The target is the ribonuclease VapC from Actinomycetota: MTVVVDSGFVLALARRRDPRHAEAVGILAELDEDLVTSPLALADLDRSVADALGDEARHAVWRDFERGAYAVRWWADALKETLAIAGDHPGLGLATASLVALAGRVNTRRVATFDEQFRTLTTPDGEAFVVLPADR

The starting nanobody, numbered sequentially along its chain: QWQLVESGGGLVQAGGSLRLSCTASGFTVSDAFMGWYRQTAGNEREWVAFIFGDGSASYADSVKGRFTISRDNAKNTVYLQMNSLKPEDTAVYYCAARLFSRSGFSWGQGTPVTVSS

Folding the sequences together gives this model.
Amino acid sequence: MTVVVDSGFVLALARRRDPRHAEAVGILAELDEDLVTSPLALADLDRSVADALGDEARHAVWRDFERGAYAVRWWADALKETLAIAGDHPGLGLATASLVALAGRVNTRRVATFDEQFRTLTTPDGEAFVVLPADR
Amino acid sequence: QWQLVESGGGLVQAGGSLRLSCTASGFTVSDAFMGWYRQTAGNEREWVAFIFGDGSASYADSVKGRFTISRDNAKNTVYLQMNSLKPEDTAVYYCAARLFSRSGFSWGQGTPVTVSS
Repeated sequence: MTVVVDSGFVLALARRRDPRHAEAVGILAELDEDLVTSPLALADLDRSVADALGDEARHAVWRDFERGAYAVRWWADALKETLAIAGDHPGLGLATASLVALAGRVNTRRVATFDEQFRTLTTPDGEAFVVLPADR
Repeated sequence: QWQLVESGGGLVQAGGSLRLSCTASGFTVSDAFMGWYRQTAGNEREWVAFIFGDGSASYADSVKGRFTISRDNAKNTVYLQMNSLKPEDTAVYYCAARLFSRSGFSWGQGTPVTVSS
């Protein structure tokens, strides 16, 4: 069982003063699934953490990934599938497109994100995402 | 194989302090997201505090400034220092761990805390 996480969700976890921090921790606290992301989302995260919090914080995030708190998945057709999704959705961006592809690859609809685009996107199989946090 | 054992609960007057302990066996506490939750009768468990692998901590708004989570790696133990206790802090407190190597949370048995007015 897996949940896809994006850079914004992990950034909110890492940034204690983020206005979404308490919400991100609350979501993490309720998840029983493995947390997975893509190498493209990790690259976005690394830059965002460095920009917002500096090198000490980015090294802390690296240690979490190194210790397995999040899995990073990239499969043989990942680039092809990512580019196809990005081509079908102008302006989506490759990192987000890679997460849509990843959701299909690991057979999940569940995504932990604050990016509202996931509320209207579909998985590669045409199913709606289950976005965490849910609209309340 | 993995165990969490809480201790330190009890009865305390409002304004008082209490320290909860959670000793882990079968894994290293620094290789997990460790946390404290609480549950009042008839309600869902709510998270109270988390300590991350790097030792940084986060708190629910209702306890921020009053509660402190900490970790002693040598004793493989996580603590919750609870100060300025209020009657609404009355609950069963659970230690929980999300191990980095596997999904889901492992839970302790819970330790009751009662704060009298």

All structures and binding outcomes here are computed predictions, not measurements.

## Variant 1: positions 50 and 58

In the binder's CDR2, phenylalanine 50 goes to methionine and serine 58 to threonine. Phe50 rests against target Val25, and Ser58 hydrogen bonds to target His21. Relative to the parent (the best design so far), the pair seems to disfavor complex formation. Met50 reaches target Val25, Leu28 and Ala29, while Thr58 keeps the hydrogen bond and adds Val25, so the contacts don't explain the loss.

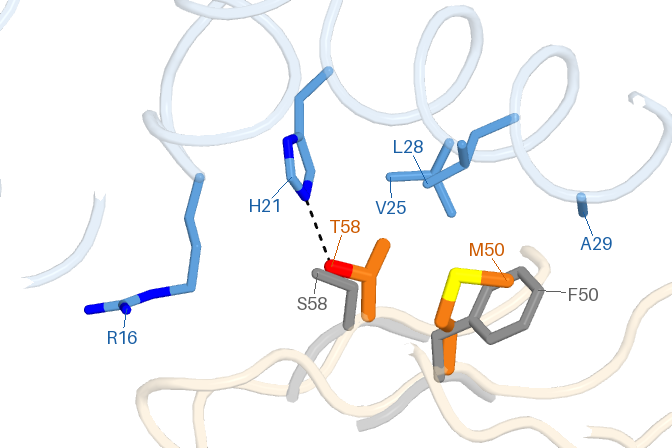
Phenylalanine 50 to methionine and serine 58 to threonine (old side chains gray, new orange), with target His21, Val25, Leu28 and Ala29 in blue. Only one of the repeated predictions is pictured each time, with dashes for its possible hydrogen bonds; a bond that most other predictions lack is treated as absent in the text.

## Variant 2: positions 58 and 98

Serine 58, the partner of target His21, goes to tryptophan, and arginine 98 to phenylalanine. Arg98, in CDR3, hydrogen bonds to the target backbone at Leu31 and Glu33. The mutations severely compromise predicted affinity. No reliable bound structure emerges, so the cause is uncertain: phenylalanine cannot make arginine's hydrogen bonds, and tryptophan may crowd His21.

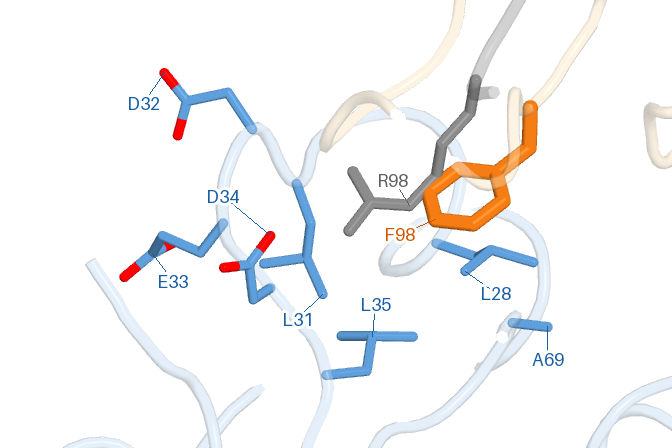
Arginine 98 to phenylalanine, near target Leu28, Leu31, Glu33 and Leu35.

## Variant 3: positions 98 and 102

Arginine 98 goes to alanine and arginine 102 to serine. The first holds the target's loop backbone, while the second only grazes target Asp34. Here's what this does to the binder: it sharply lowers predicted affinity. Again the binding geometry is uncertain. Stripping Arg98 with nothing to compensate is the likelier cause, though both mutations remove positive charge beside an acidic target loop.

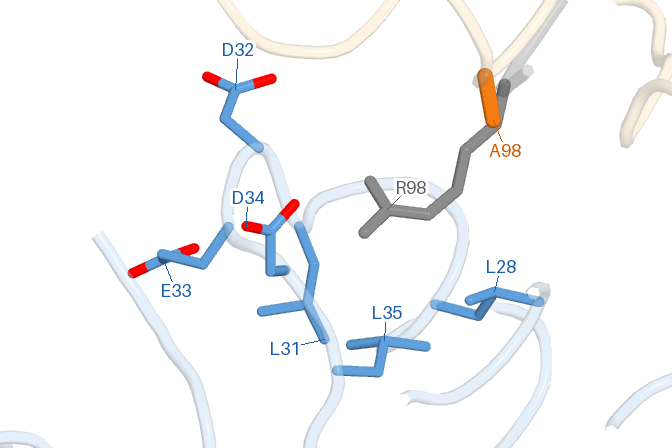
Arginine 98 to alanine, overlaid on the parent's pose, near target Leu31, Glu33 and Asp34.

## Variant 4: positions 103 and 104

In CDR3, serine 103 goes to alanine and glycine 104 to arginine. Ser103 lies against target Asp34, and Gly104 shares a backbone hydrogen bond with target Asp32. Bottom line on this pair: poorer predicted binding. Ala103 touches target Glu33 and Asp34, and Arg104 trades the backbone bond for a salt bridge to Asp32. That charge pair may not repay the loss of glycine's backbone geometry.

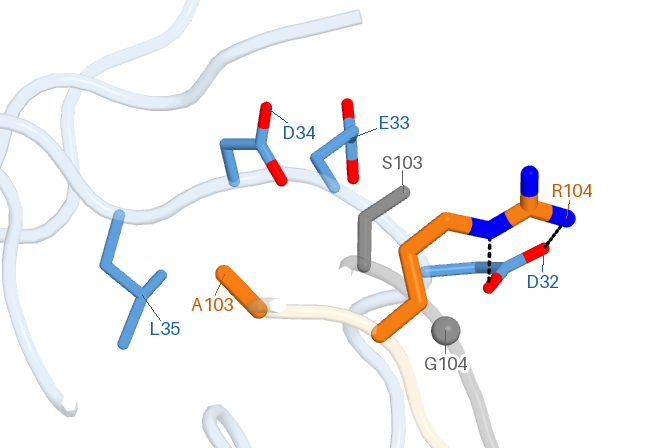
Serine 103 to alanine and glycine 104 to arginine, beside target Asp32, Glu33 and Asp34.

## Variant 5: positions 33 and 57

Phenylalanine 33 goes to methionine in CDR1, and alanine 57 to glutamate in CDR2. Phe33 contacts target Leu28 and Ala69, and Ala57's backbone hydrogen bonds to target Arg16. Relative to the parent, the mutations are predicted to disfavor complex formation. Met33 keeps only Leu28, Glu57 hardly reaches Arg16, and binder Ser58 stops packing against target His21. Either mutation could be responsible.

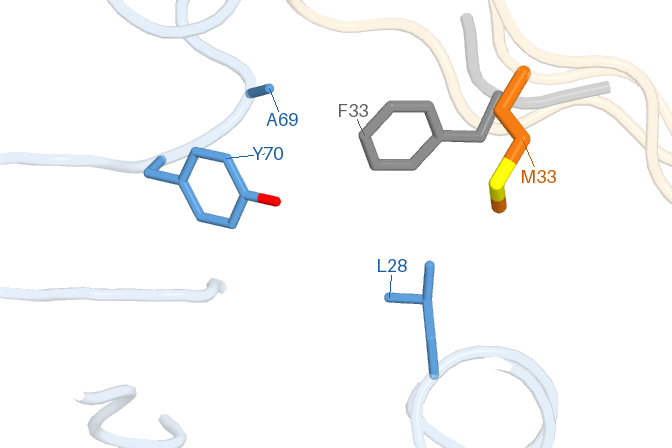
Phenylalanine 33 to methionine, with target Leu28, Ala69 and Tyr70.

## Variant 6: position 98

Arginine 98 goes to tryptophan alone, giving up its hydrogen bonds to target Leu31 and Glu33. The mutation compromises predicted affinity. Trp98 settles against target Leu28 and Leu35, and some contacts form elsewhere, but binder Phe33 loses Leu28 and binder Gly104 loses its bond to target Asp32. In this parent, the large ring appears to unsettle its neighbors.

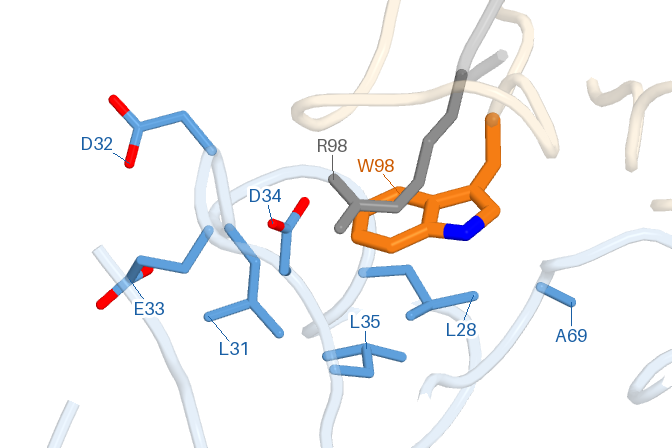
Arginine 98 to tryptophan, with target Leu28, Leu31, Glu33 and Leu35.

## Variant 7: position 105

Phenylalanine 105, a CDR3 residue touching target Ala29, goes to tryptophan. Here's what that does: it raises predicted affinity, and this variant becomes the parent. Trp105 covers target Leu28 and Ala29 and hydrogen bonds to their backbone, while its own backbone bonds to target Asp32. The indole probably suits this helix end because it offers both a broader nonpolar face and an NH for exposed carbonyls.

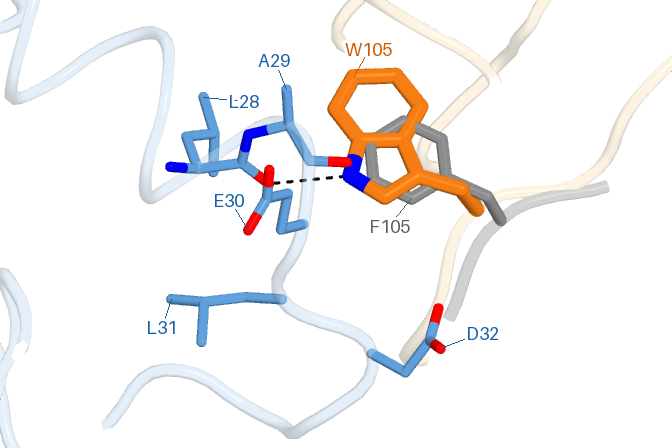
Phenylalanine 105 to tryptophan, with target Leu28, Ala29 and Asp32.

## Variant 8: positions 30 and 33

In CDR1, serine 30 goes to isoleucine and phenylalanine 33 to tryptophan. Ser30's backbone bonds to target Arg67, and Phe33 sits on target Leu28 and Ala69. Bottom line: improved predicted binding, and both mutations carry forward. Ile30 makes the same backbone bond, whereas Trp33 adds target Leu35 and Tyr70. Fuller coverage of this hydrophobic patch is the likely reason, although this variant alone cannot assign credit.

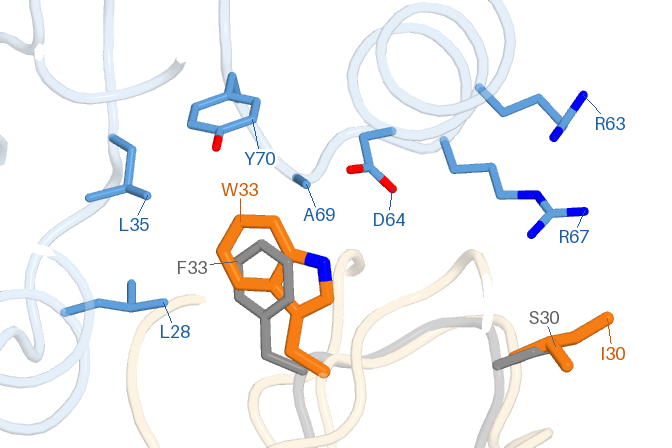
Serine 30 to isoleucine and phenylalanine 33 to tryptophan, with target Leu28, Leu35, Arg67, Ala69 and Tyr70.

## Variant 9: positions 98 and 101

Arginine 98 goes to tryptophan and serine 101 to glycine. Arg98 now touches target Leu28 besides bonding to the loop backbone, while Ser101 has no lasting contact. Relative to the parent, the pair is predicted to favor complex formation, and both are kept.

Trp98 lies against target Leu28, Leu31 and Leu35, and Gly101 forms a backbone hydrogen bond with target Gly68. The same tryptophan hurts in variant 6, so context matters. Glycine may let CDR3 accommodate the ring, or binder Trp33 and Trp105 may seat it better.

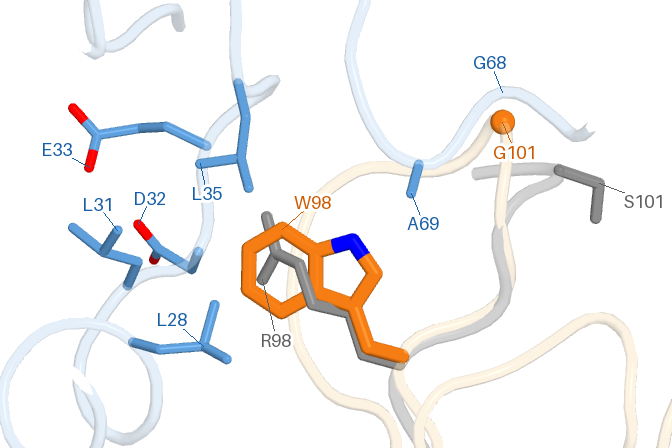
Arginine 98 to tryptophan and serine 101 to glycine, with target Leu28, Leu31, Leu35 and Gly68.

## Variant 10: positions 30 and 103

Isoleucine 30 and serine 103 both go to methionine. Ile30 bonds through its backbone to target Arg67, while Ser103 touches target Glu33 and hydrogen bonds to Asp34. The mutations badly compromise predicted affinity. Met30 keeps its bond, but Met103 leaves the acidic pair for target Met1. That points tentatively to a poor fit for a long side chain at 103.

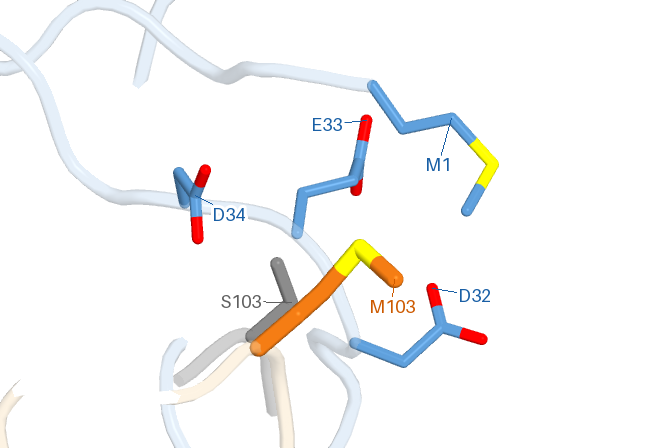
Serine 103 to methionine, with target Met1, Glu33 and Asp34.

## Variant 11: position 30

Isoleucine 30, whose backbone bonds to target Arg67, goes back to serine. Here's what the reversion does: it keeps predicted affinity about the same, and the parent stays. Ser30 makes the same bond, which needs no particular side chain. This suggests Trp33 supplies the gain in variant 8.

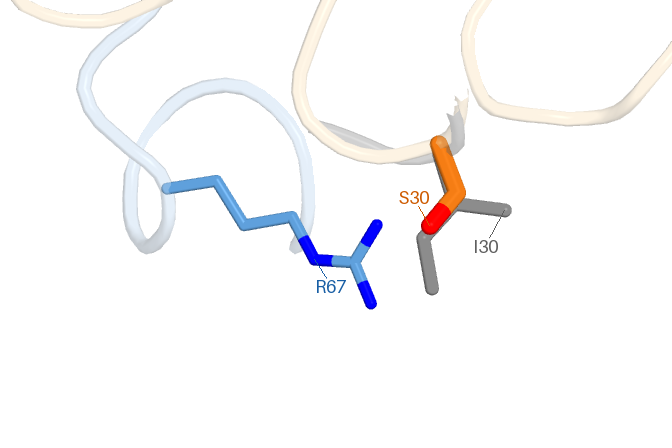
Isoleucine 30 to serine, beside target Arg67.

## Variant 12: positions 30 and 103

Isoleucine 30, by target Arg67, goes to serine, and serine 103 to alanine, removing the hydroxyl that bonds to target Asp34. Bottom line: predicted binding is essentially unaffected, and the parent is retained. Ser30 keeps its backbone bond, and Ala103 still nestles against target Glu33 and Asp34. A compact fit at 103 seems to matter more than the hydrogen bond.

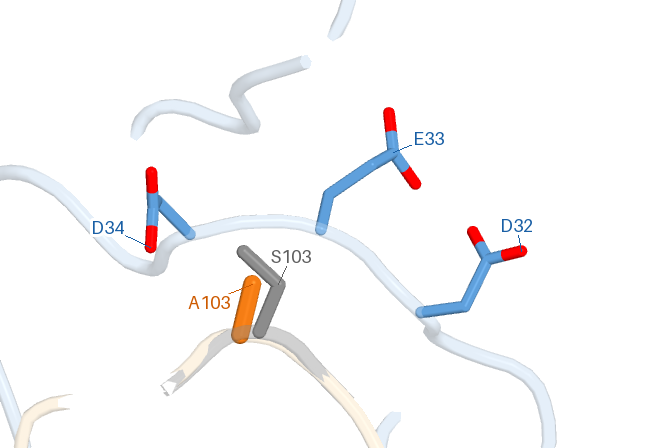
Serine 103 to alanine, with target Asp32, Glu33 and Asp34.

## Variant 13: position 105

Tryptophan 105 goes to arginine. Its ring covers target Leu28 and Ala29 and bonds to the Leu28 backbone. Relative to the parent, the mutation is predicted to strongly disfavor complex formation. Arg105 bonds to the target backbone at Ala29 and Leu31, touches Glu30 and forms a salt bridge with Asp32. These polar contacts, which compete with water, apparently cannot replace the aromatic packing.

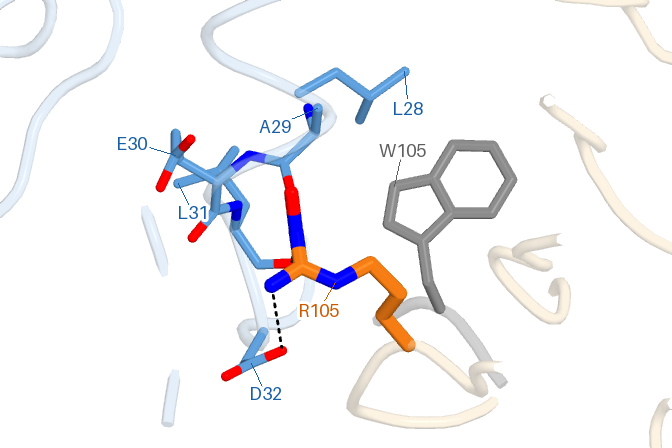
Tryptophan 105 to arginine, with target Leu28 through Asp32.

## Variant 14: positions 50 and 103

Phenylalanine 50 goes to arginine and serine 103 to glycine. Phe50 lies on target Val25 and Ala29, and Ser103 against target Glu33 and Asp34. The mutations heavily compromise predicted affinity, leaving no dependable model of the complex. Putting a charge against a nonpolar helix face is a plausible cause, though glycine could also loosen CDR3.

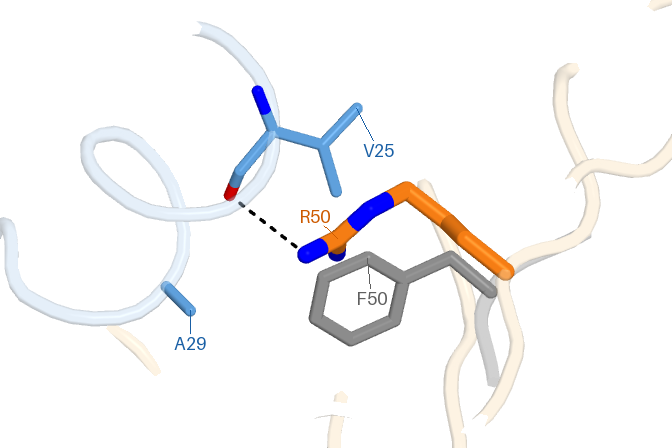
Phenylalanine 50 to arginine, with target Val25 and Ala29.

## Variant 15: positions 98 and 103

Tryptophan 98 goes to phenylalanine and serine 103 to arginine. Trp98 spans target Leu28, Leu31 and Leu35, and Ser103 bonds to target Asp34. Here's what the pair does: it greatly lowers predicted affinity. Phe98 reaches only Leu35, Arg103 merely brushes Asp34 despite its complementary charge, and binder Tyr37 and Trp47 lose contacts with target Ala29. Too little ring at 98 and too much bulk at 103 may both contribute.

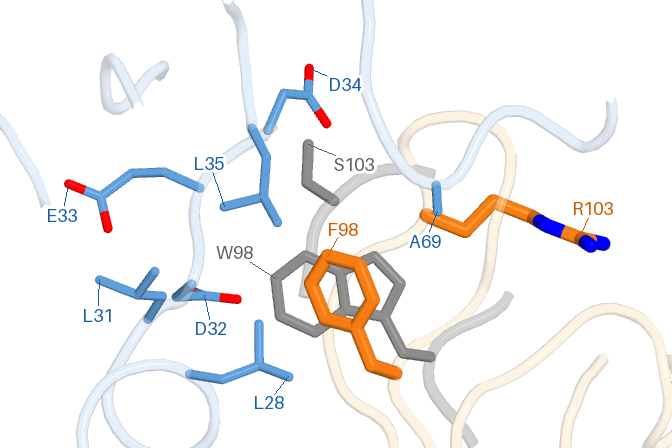
Tryptophan 98 to phenylalanine and serine 103 to arginine, with target Leu28, Leu31, Asp34 and Leu35.

## Variant 16: positions 30 and 33

Isoleucine 30, by target Arg67, goes to serine, and tryptophan 33 to phenylalanine. Trp33 contacts target Leu28, Leu35, Ala69 and Tyr70. Bottom line: much poorer predicted binding. Ser30 keeps its backbone bond, but Phe33 loses Leu35 and Tyr70. Since Ser30 alone is neutral in variant 11, the loss traces to position 33, probably through the smaller ring's shorter reach.

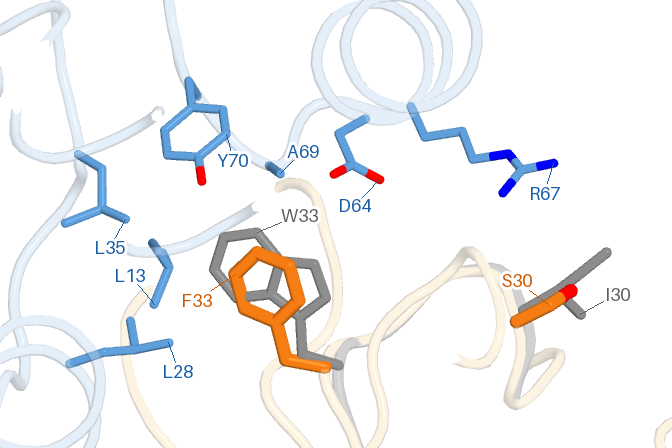
Tryptophan 33 to phenylalanine and isoleucine 30 to serine, with target Leu28, Leu35, Arg67, Ala69 and Tyr70.

## Variant 17: positions 98 and 104

Tryptophan 98 goes to valine and glycine 104 to leucine. Trp98 sits on the target's leucine cluster, while Gly104 only skims target Leu31 through Glu33. Relative to the parent, the pair is predicted to strongly disfavor complex formation. Val98 makes no stable contact, Leu104 gains little, and binder Trp33 loses target Leu35. Valine is probably too short, though replacing glycine may also strain the loop.

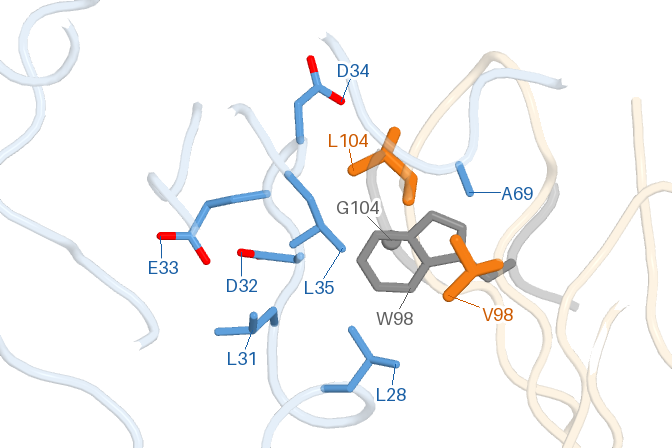
Tryptophan 98 to valine and glycine 104 to leucine, with target Leu28 and Leu31 through Leu35.

## Variant 18: positions 30 and 105

Isoleucine 30, by target Arg67, goes to serine, and tryptophan 105, on target Leu28 and Ala29, to arginine. The mutations severely compromise predicted affinity. Ser30 keeps its bond and Arg105 again bonds to the target backbone, but binder Trp98 loses target Leu35. Together with variants 11 and 13, this implicates the missing indole at 105.

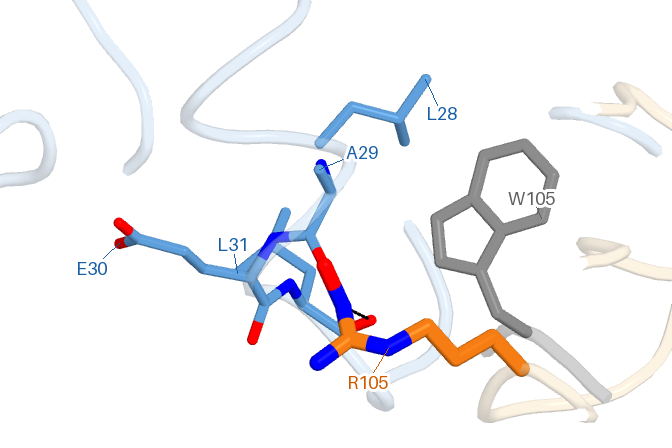
Tryptophan 105 to arginine, with target Leu28 through Leu31.

## What the predictions favor

The best design is variant 9, predicted to bind far better than the start. It carries Ile30, Trp33, Trp98, Gly101 and Trp105: QWQLVESGGGLVQAGGSLRLSCTASGFTVIDAWMGWYRQTAGNEREWVAFIFGDGSASYADSVKGRFTISRDNAKNTVYLQMNSLKPEDTAVYYCAAWLFGRSGWSWGQGTPVTVSS

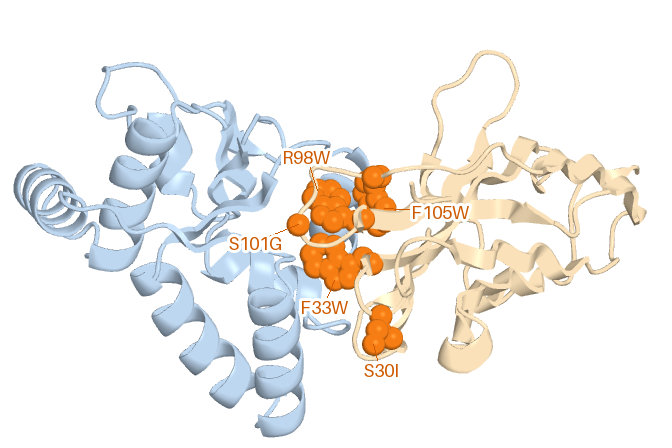
The final complex, with the target pale blue, the binder pale orange and side chains that differ from the start as orange spheres.

The predictions favor large aromatic side chains over the target's hydrophobic patch around Leu28 and Leu35. Tryptophan outperforms phenylalanine at binder positions 33 and 105, reaching target Leu35 and Tyr70 from the first and bonding to the helix backbone from the second. Tryptophan at 98 is favored in the company of those two and Gly101, but not alone in the starting design.

Around that core, binder Tyr37, Trp47 and Phe50 cover the target helix at Val25 and Ala29, and Ser58 bonds to target His21. Binder Phe100 and Gly101 engage the target's Arg67 to Ala69 stretch, with binder Asp31 forming a salt bridge to Arg67. Position 103 does best with serine or alanine, and position 30 accepts serine or isoleucine.

Avoid shrinking the tryptophans or trading aromatic packing for arginine, even where a salt bridge is on offer. Replacements for Phe50 and bulky residues at 103 or 104 also look unfavorable, although that evidence comes only from paired mutations.